Substitutions in a minibinder against a 4-fold beta flower domain

The target is a 4-fold beta flower domain-containing protein from the Bacteroidota/Chlorobiota group.

Target sequence: MSRYEIRGQELYDQHRRKIATTRGQAIYDSENQRVAFIRGDDLFDTEERRMATLRGSDIYDAESIKVGSLSDVQDAIKGAAVGVMDVALWYCFVR

Starting binder, 63 residues: HSLERRRRKRRFRRAMTSAYFREYRAYLRARAESGGESKELRQRFRRAVRRARRRLRRKYLDQ

Folding the sequences together gives this model.
Amino acid sequence: MSRYEIRGQELYDQHRRKIATTRGQAIYDSENQRVAFIRGDDLFDTEERRMATLRGSDIYDAESIKVGSLSDVQDAIKGAAVGVMDVALWYCFVR
Amino acid sequence: HSLERRRRKRRFRRAMTSAYFREYRAYLRARAESGGESKELRQRFRRAVRRARRRLRRKYLDQ
Repeated sequence: MSRYEIRGQELYDQHRRKIATTRGQAIYDSENQRVAFIRGDDLFDTEERRMATLRGSDIYDAESIKVGSLSDVQDAIKGAAVGVMDVALWYCFVR
Repeated sequence: HSLERRRRKRRFRRAMTSAYFREYRAYLRARAESGGESKELRQRFRRAVRRARRRLRRKYLDQ
């Protein structure tokens, strides 16, 4: 079983403890603090600085270094699909 | 002058954001391994973030 799981708008660890919640394009940590958001294929911090981007199946950081792929995201998170929100949850909380 | 100071502040904030998520991921891994919530793990996380903030302020903001 994967260490992490997405159920609806929530990300859980392997002990079913909530790690994060999403609402719209915004991402909240387990203390309900807004810590990031997505726009288009990009992940931003709360000051609108890009942290990562999804290009095809490849994930790049702000320095354009490949840091992973959609395969890495889906391997790590049960219920992850192929969208930038899945990438964002992986980048922020899992990798 | 003022542009350089703004650039240093931006670098500081970016570095701070990266440090926050790194320490949060470490906290989440430790929490998962312990099998439960722990005030000690939360305090350790908070201290690590404070230490990173002090180091990054010295690196980018202090003259």

The site is a hydrophobic patch, formed by target I19, V35 and M51 on strands and C92 and F93 on a helix, with charged target residues such as D29, D45, E47, R49 and R95 around it. The binder lays its first helix across this surface. All structures and binding outcomes here are computed estimates, and none has been measured. Each step alters the current lead, the best binder so far.

We begin with L to F at position 28, where the leucine rests against target I19 and F93. The predicted verdict for binding is impairment. The variant cannot be placed reliably on the target, perhaps because the ring is too bulky for the space leucine fills.

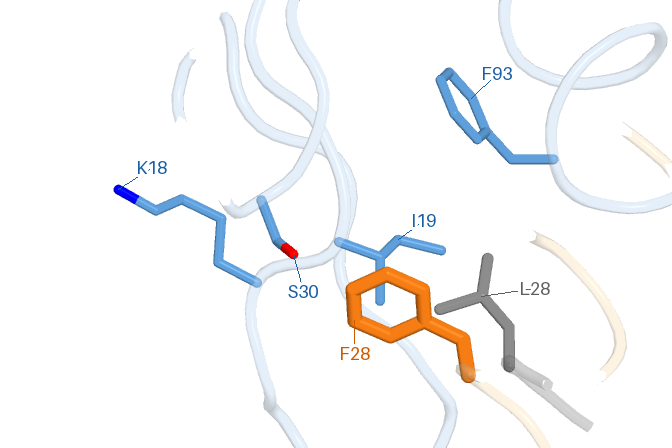
L to F at binder position 28 near target I19 and F93, with the old side chain gray, the new one orange and target residues blue. Each close-up shows one of several predicted models, with close polar atoms joined by dashes; the text goes by what most predictions agree on, which may be fewer bonds.

Next is R to L at position 29, whose arginine hydrogen-bonds to the backbone of target R95. Predicted binding seems weaker than for the current lead. No dependable arrangement emerges, and leucine's inability to donate that bond may be the reason.

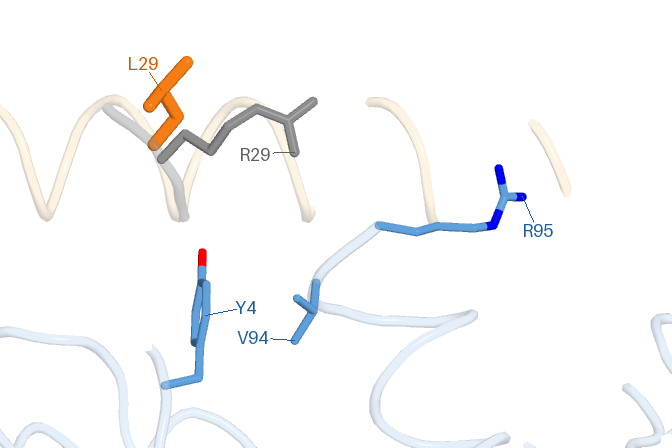
R to L at binder position 29, near target Y4, V94 and R95.

R to K at position 13 replaces an arginine that salt-bridges to target E47 and makes a backbone hydrogen bond with target R49. The variant is expected to come out about level with the current lead, and is not kept. Lysine preserves the salt bridge, which probably cushions the loss of the hydrogen bond.

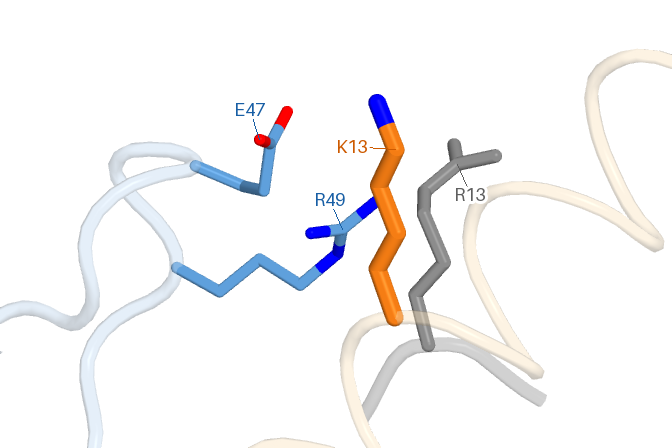
R to K at binder position 13, beside target E47 and R49.

Y to W at position 20 changes a tyrosine that lies against target V35 and hydrogen-bonds to target D29. The computed verdict is improvement, and this becomes the current lead. Tryptophan stays on V35 but gives up the bond, while binder T17 gains contact with target M51. A broader nonpolar face may be worth more here than the hydroxyl.

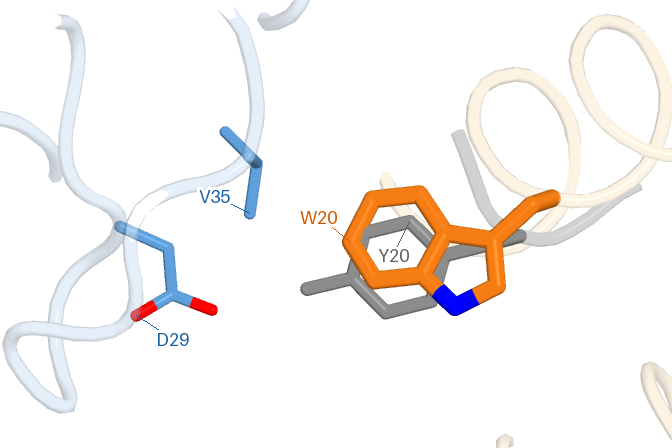
Y to W at binder position 20, with target D29 and V35.

Next door, F to S at position 21 replaces a ring nestled among target V35, M51 and C92. Modelled binding is far weaker than for the current lead. The binder has no convincing placement, plausibly because a small polar serine leaves the hydrophobic patch uncovered.

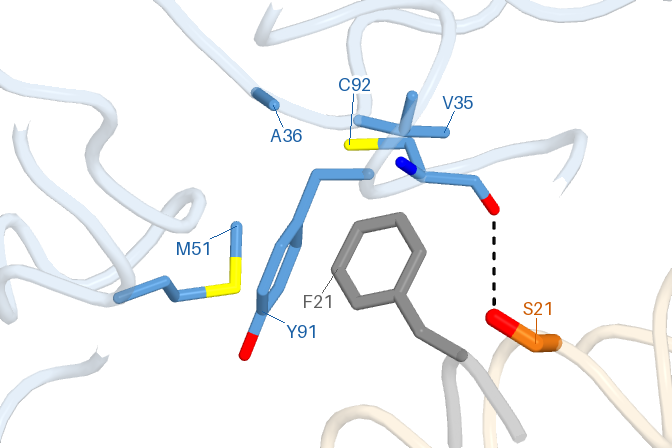
F to S at binder position 21, among target V35, M51 and C92.

R to K at position 13 now returns, with binder W20 in place. Here the arginine pairs with target E47 and leans on target R49. The variant is predicted to come out ahead of the current lead, and is carried forward. Lysine remains against R49 but loses the salt bridge, so the contacts do not explain the gain. The same substitution can evidently fare differently in a different background.

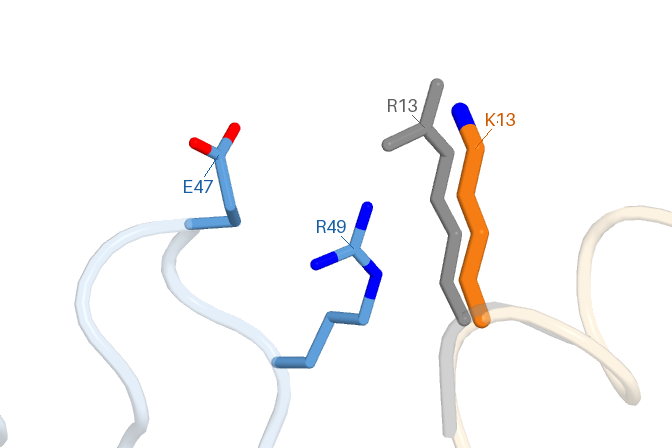
R to K at binder position 13, with target E47 and R49.

The next step combines F to L at position 21, R to H at position 29 and R to F at position 42. The phenylalanine sits among target V35, M51 and C92, binder R29 grazes target Y4, V94 and R95, and binder R42, on the second helix, salt-bridges to target E31. The predicted verdict is severe impairment, with no trustworthy model of the complex. Leucine may underfill the ring's space, but the three effects cannot be separated.

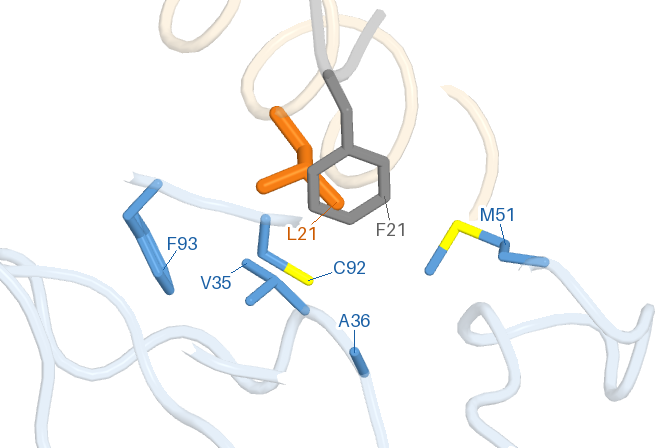
F to L at binder position 21, near target V35, M51, C92 and F93.

R to I at position 25 replaces an arginine that runs along target C92, F93 and R95 and hydrogen-bonds to the target backbone at Y91 and R95. Computed binding strength is much lower than for the current lead, and the binder's placement becomes uncertain. Isoleucine is shorter and has no side-chain donors, so it probably cannot substitute for arginine's grip on the backbone.

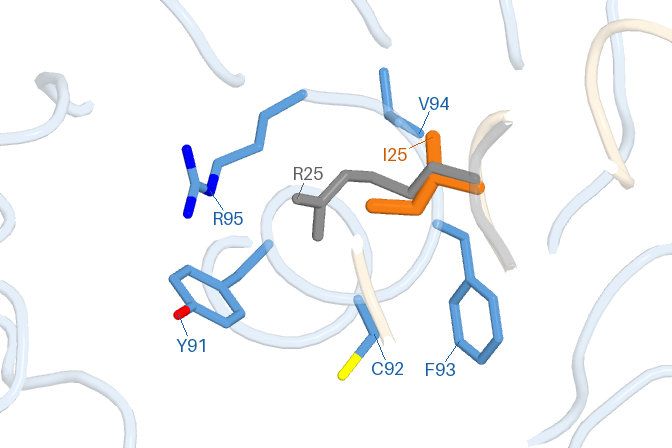
R to I at binder position 25, overlaid on the earlier design's pose beside target Y91 through R95.

R to Q at position 44 alters a second-helix residue with no persistent target contact. The prediction puts it roughly level with the current lead, which stays. Glutamine also makes no lasting contact, and although binder Y24 regains hydrogen bonds to target S30, they bring no evident benefit.

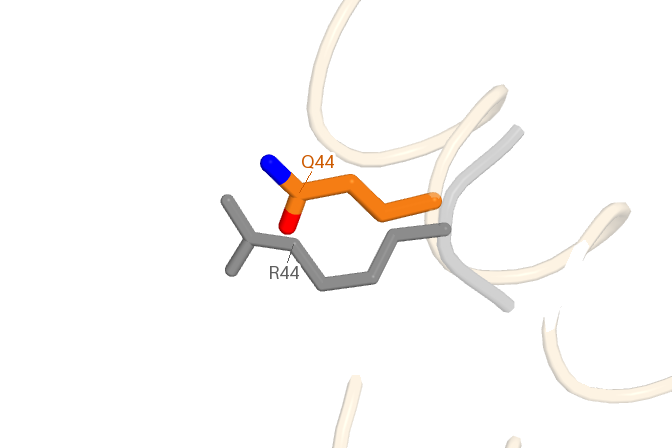
R to Q at binder position 44, with no target residue near enough to draw.

Now come F to Y at position 21, R to E at position 25 and R to E at position 29. The old residues respectively cover the patch around target M51, bond to the target backbone at Y91 and R95, and brush target Y4, V94 and R95. The modelled verdict is a large impairment, with no well-defined complex. Burying a hydroxyl could be costly, as could pointing carboxylates at backbone carbonyls, but this step isolates neither.

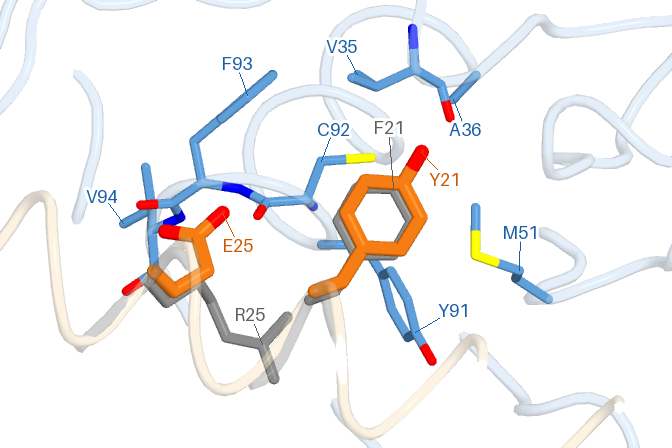
F to Y at binder position 21 and R to E at position 25, overlaid on the earlier design's pose near target V35, M51, Y91 and C92.

Y to K at position 24 exchanges a ring lying against target D29 and F93. Predicted binding is stronger than for the current lead, so the lysine is adopted. It keeps both contacts and adds a salt bridge to D29, which suggests a good match: a hydrocarbon stem for the aromatic ring and a charged tip for the acid. Elsewhere, binder R31 gains a salt bridge to target D13, while binder R42 loses its bridge to target E31.

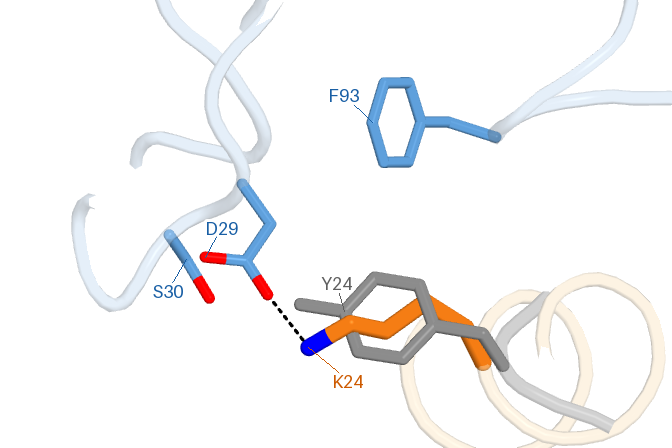
Y to K at binder position 24, beside target D29, S30 and F93.

K to L at position 9 changes a lysine that has no stable partner on the target. It is expected to finish about even with the current lead, and is set aside. Leucine finds no partner either, which likely explains the indifference, though binder K13 picks up a salt bridge to target E47.

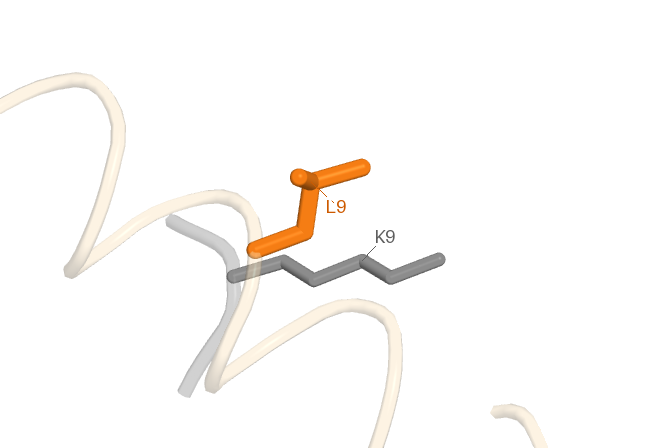
K to L at binder position 9, with no target residue within drawing range.

T to L at position 17 replaces a threonine that touches target D45 and M51 and hydrogen-bonds to the aspartate. The computed verdict is severe impairment. Leucine lies against target D45 and E47, without the hydrogen bond or the M51 contact, and binder K24 loses its salt bridge to target D29. A larger, greasy side chain probably suits these acids poorly and may nudge the helix out of position.

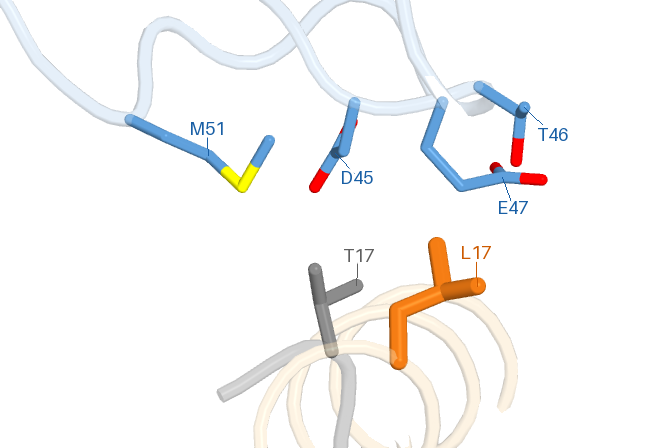
T to L at binder position 17, near target D45, E47 and M51.

R to A at position 22 trims an arginine with no consistent target contact. Predicted binding strength is about the same, and the current lead stands. Alanine is likewise unengaged, so this side chain appears dispensable to the interface.

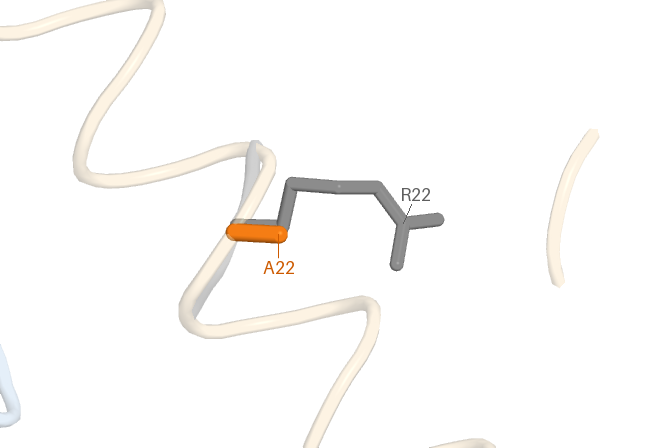
R to A at binder position 22, with no target residue close enough to show.

R to K at position 42 swaps an arginine that by now only skims target E31. The variant is predicted to come out about level with the current lead, and is not retained. Lysine forms a salt bridge with E31, and binder K13 forms one with target E47. Such pairs may earn little because water competes for the charges.

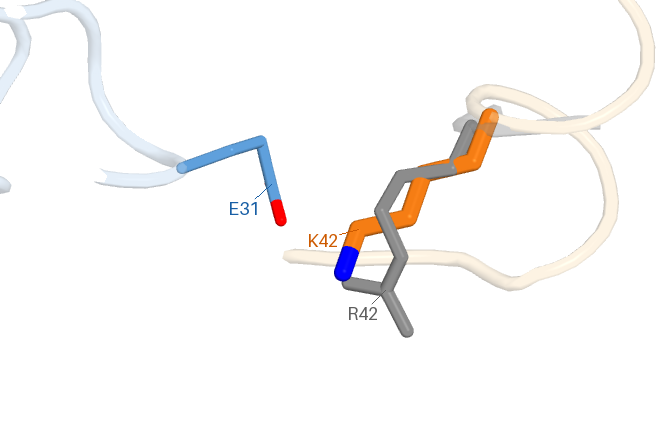
R to K at binder position 42, beside target E31.

Another step joins K to Y at position 13, R to D at position 25 and E to D at position 37. The lysine leans on target R49, the arginine bonds to the target backbone at Y91, C92 and R95, and the glutamate, in the binder's loop, just reaches target R17. The predicted verdict is a large impairment, and no reliable complex results. Given the earlier isoleucine result, position 25 is the natural suspect, though the others may contribute.

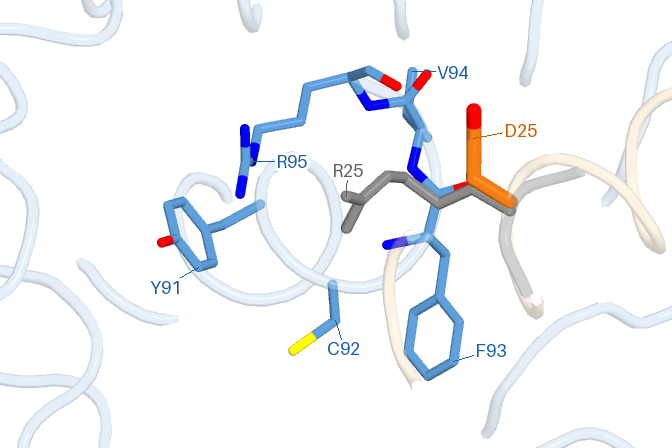
R to D at binder position 25, superposed on the earlier design's pose with target Y91 through R95.

L to Q at position 28 comes with E to H at position 37 and R to K at position 42. The leucine contacts target I19 and F93, while the other two lightly touch target R17 and E31 respectively. Modelled binding is far weaker than for the current lead, with no clear docking geometry. The lysine was neutral alone, so a polar glutamine on hydrophobic partners is a plausible cause, although histidine is not excluded.

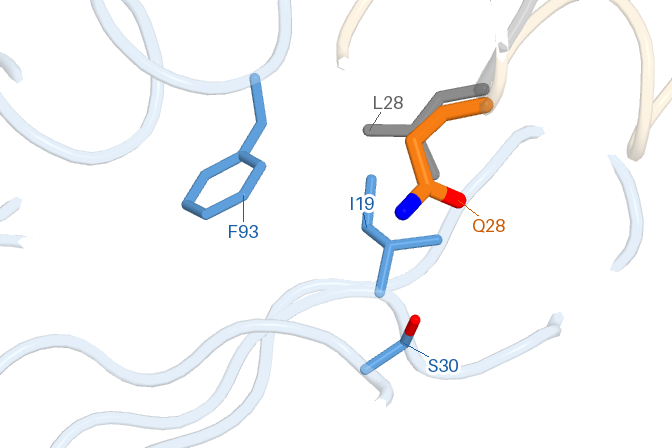
L to Q at binder position 28, near target I19, S30 and F93.

Next are R to L at position 14, S to E at position 18 and E to P at position 37. Neither the arginine nor the serine holds a steady contact, and the glutamate grazes target R17. The variant is expected to come out ahead of the current lead, and all three are carried forward. Binder L14 settles against target R49, while binder E18 rests on target Y91, hydrogen-bonds to it and salt-bridges to target R95. The proline still only grazes R17, and binder F21 now reaches target F93. Better charge matching near the target's arginines may explain the gain, but no single substitution can take the credit.

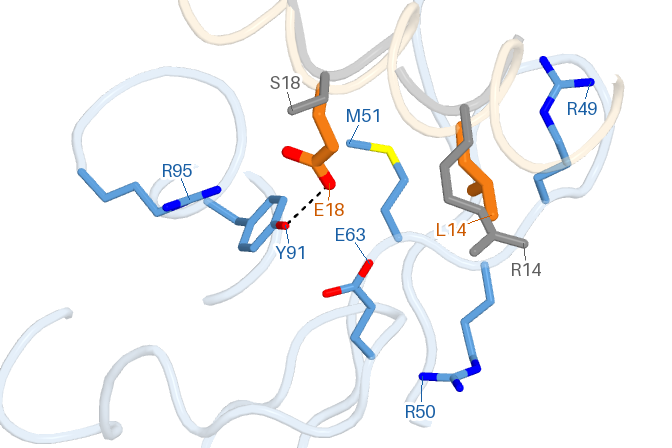
S to E at binder position 18 and R to L at position 14, near target R49, M51, Y91 and R95.

R to E at position 25 is then tried alone. The arginine stretches along target C92 through R95, close to the latter's positive charge, and bonds to the target backbone at Y91 and C92. The predicted verdict is severe impairment, and the binder cannot be positioned with confidence. Reversing the charge might seem attractive beside R95, but glutamate, like isoleucine and aspartate, lacks arginine's reach and hydrogen-bond donors, which apparently matter more.

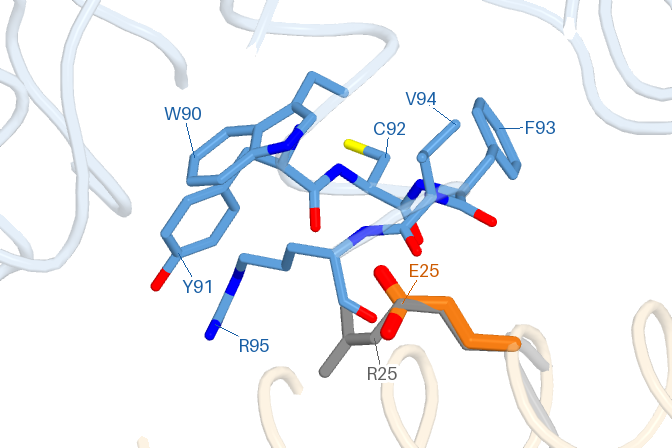
R to E at binder position 25, laid over the earlier design's pose beside target W90 through R95.

The best design overall carries K13, L14, E18, W20, K24 and P37, and is predicted to bind far better than the starting binder.

Final sequence: HSLERRRRKRRFKLAMTEAWFREKRAYLRARAESGGPSKELRQRFRRAVRRARRRLRRKYLDQ

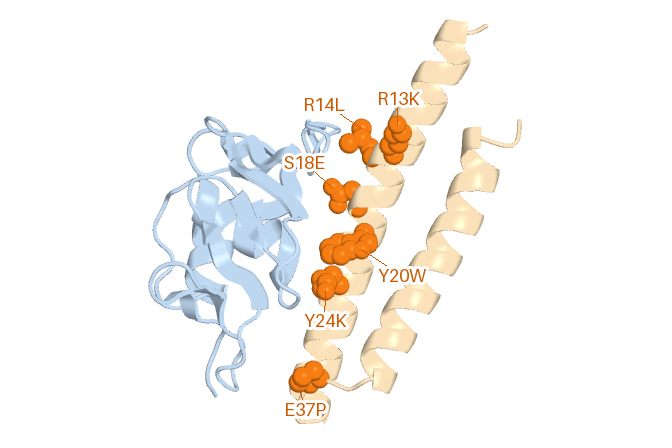
The final complex, with the target pale blue, the binder pale orange and side chains that differ from the start as orange spheres.

For this target, the predictions favor a helix anchored by T17, F21, R25 and L28. Position 17 appears to need a small hydrogen-bonding side chain for target D45, and position 21 a nonpolar ring for target V35, M51, C92 and F93. Position 25 favors arginine for reaching the target backbone, as does position 29, while position 28 favors a medium aliphatic side chain against target I19 and F93. Around these, the models prefer tryptophan at 20 over target V35, lysine at 24 beside target D29 and, depending on background, lysine at 13. Leucine at 14, glutamate at 18 and proline at 37 are supported only as a set.

The predictions argue against an acid or isoleucine at 25, a small polar residue at 21, leucine at 17 or 29, and phenylalanine or, less certainly, a polar residue at 28. The substitutions tried alone at binder positions 9, 22, 42 and 44 make little difference, even when salt bridges appear, so the central packing and hydrogen bonds are the features to protect first.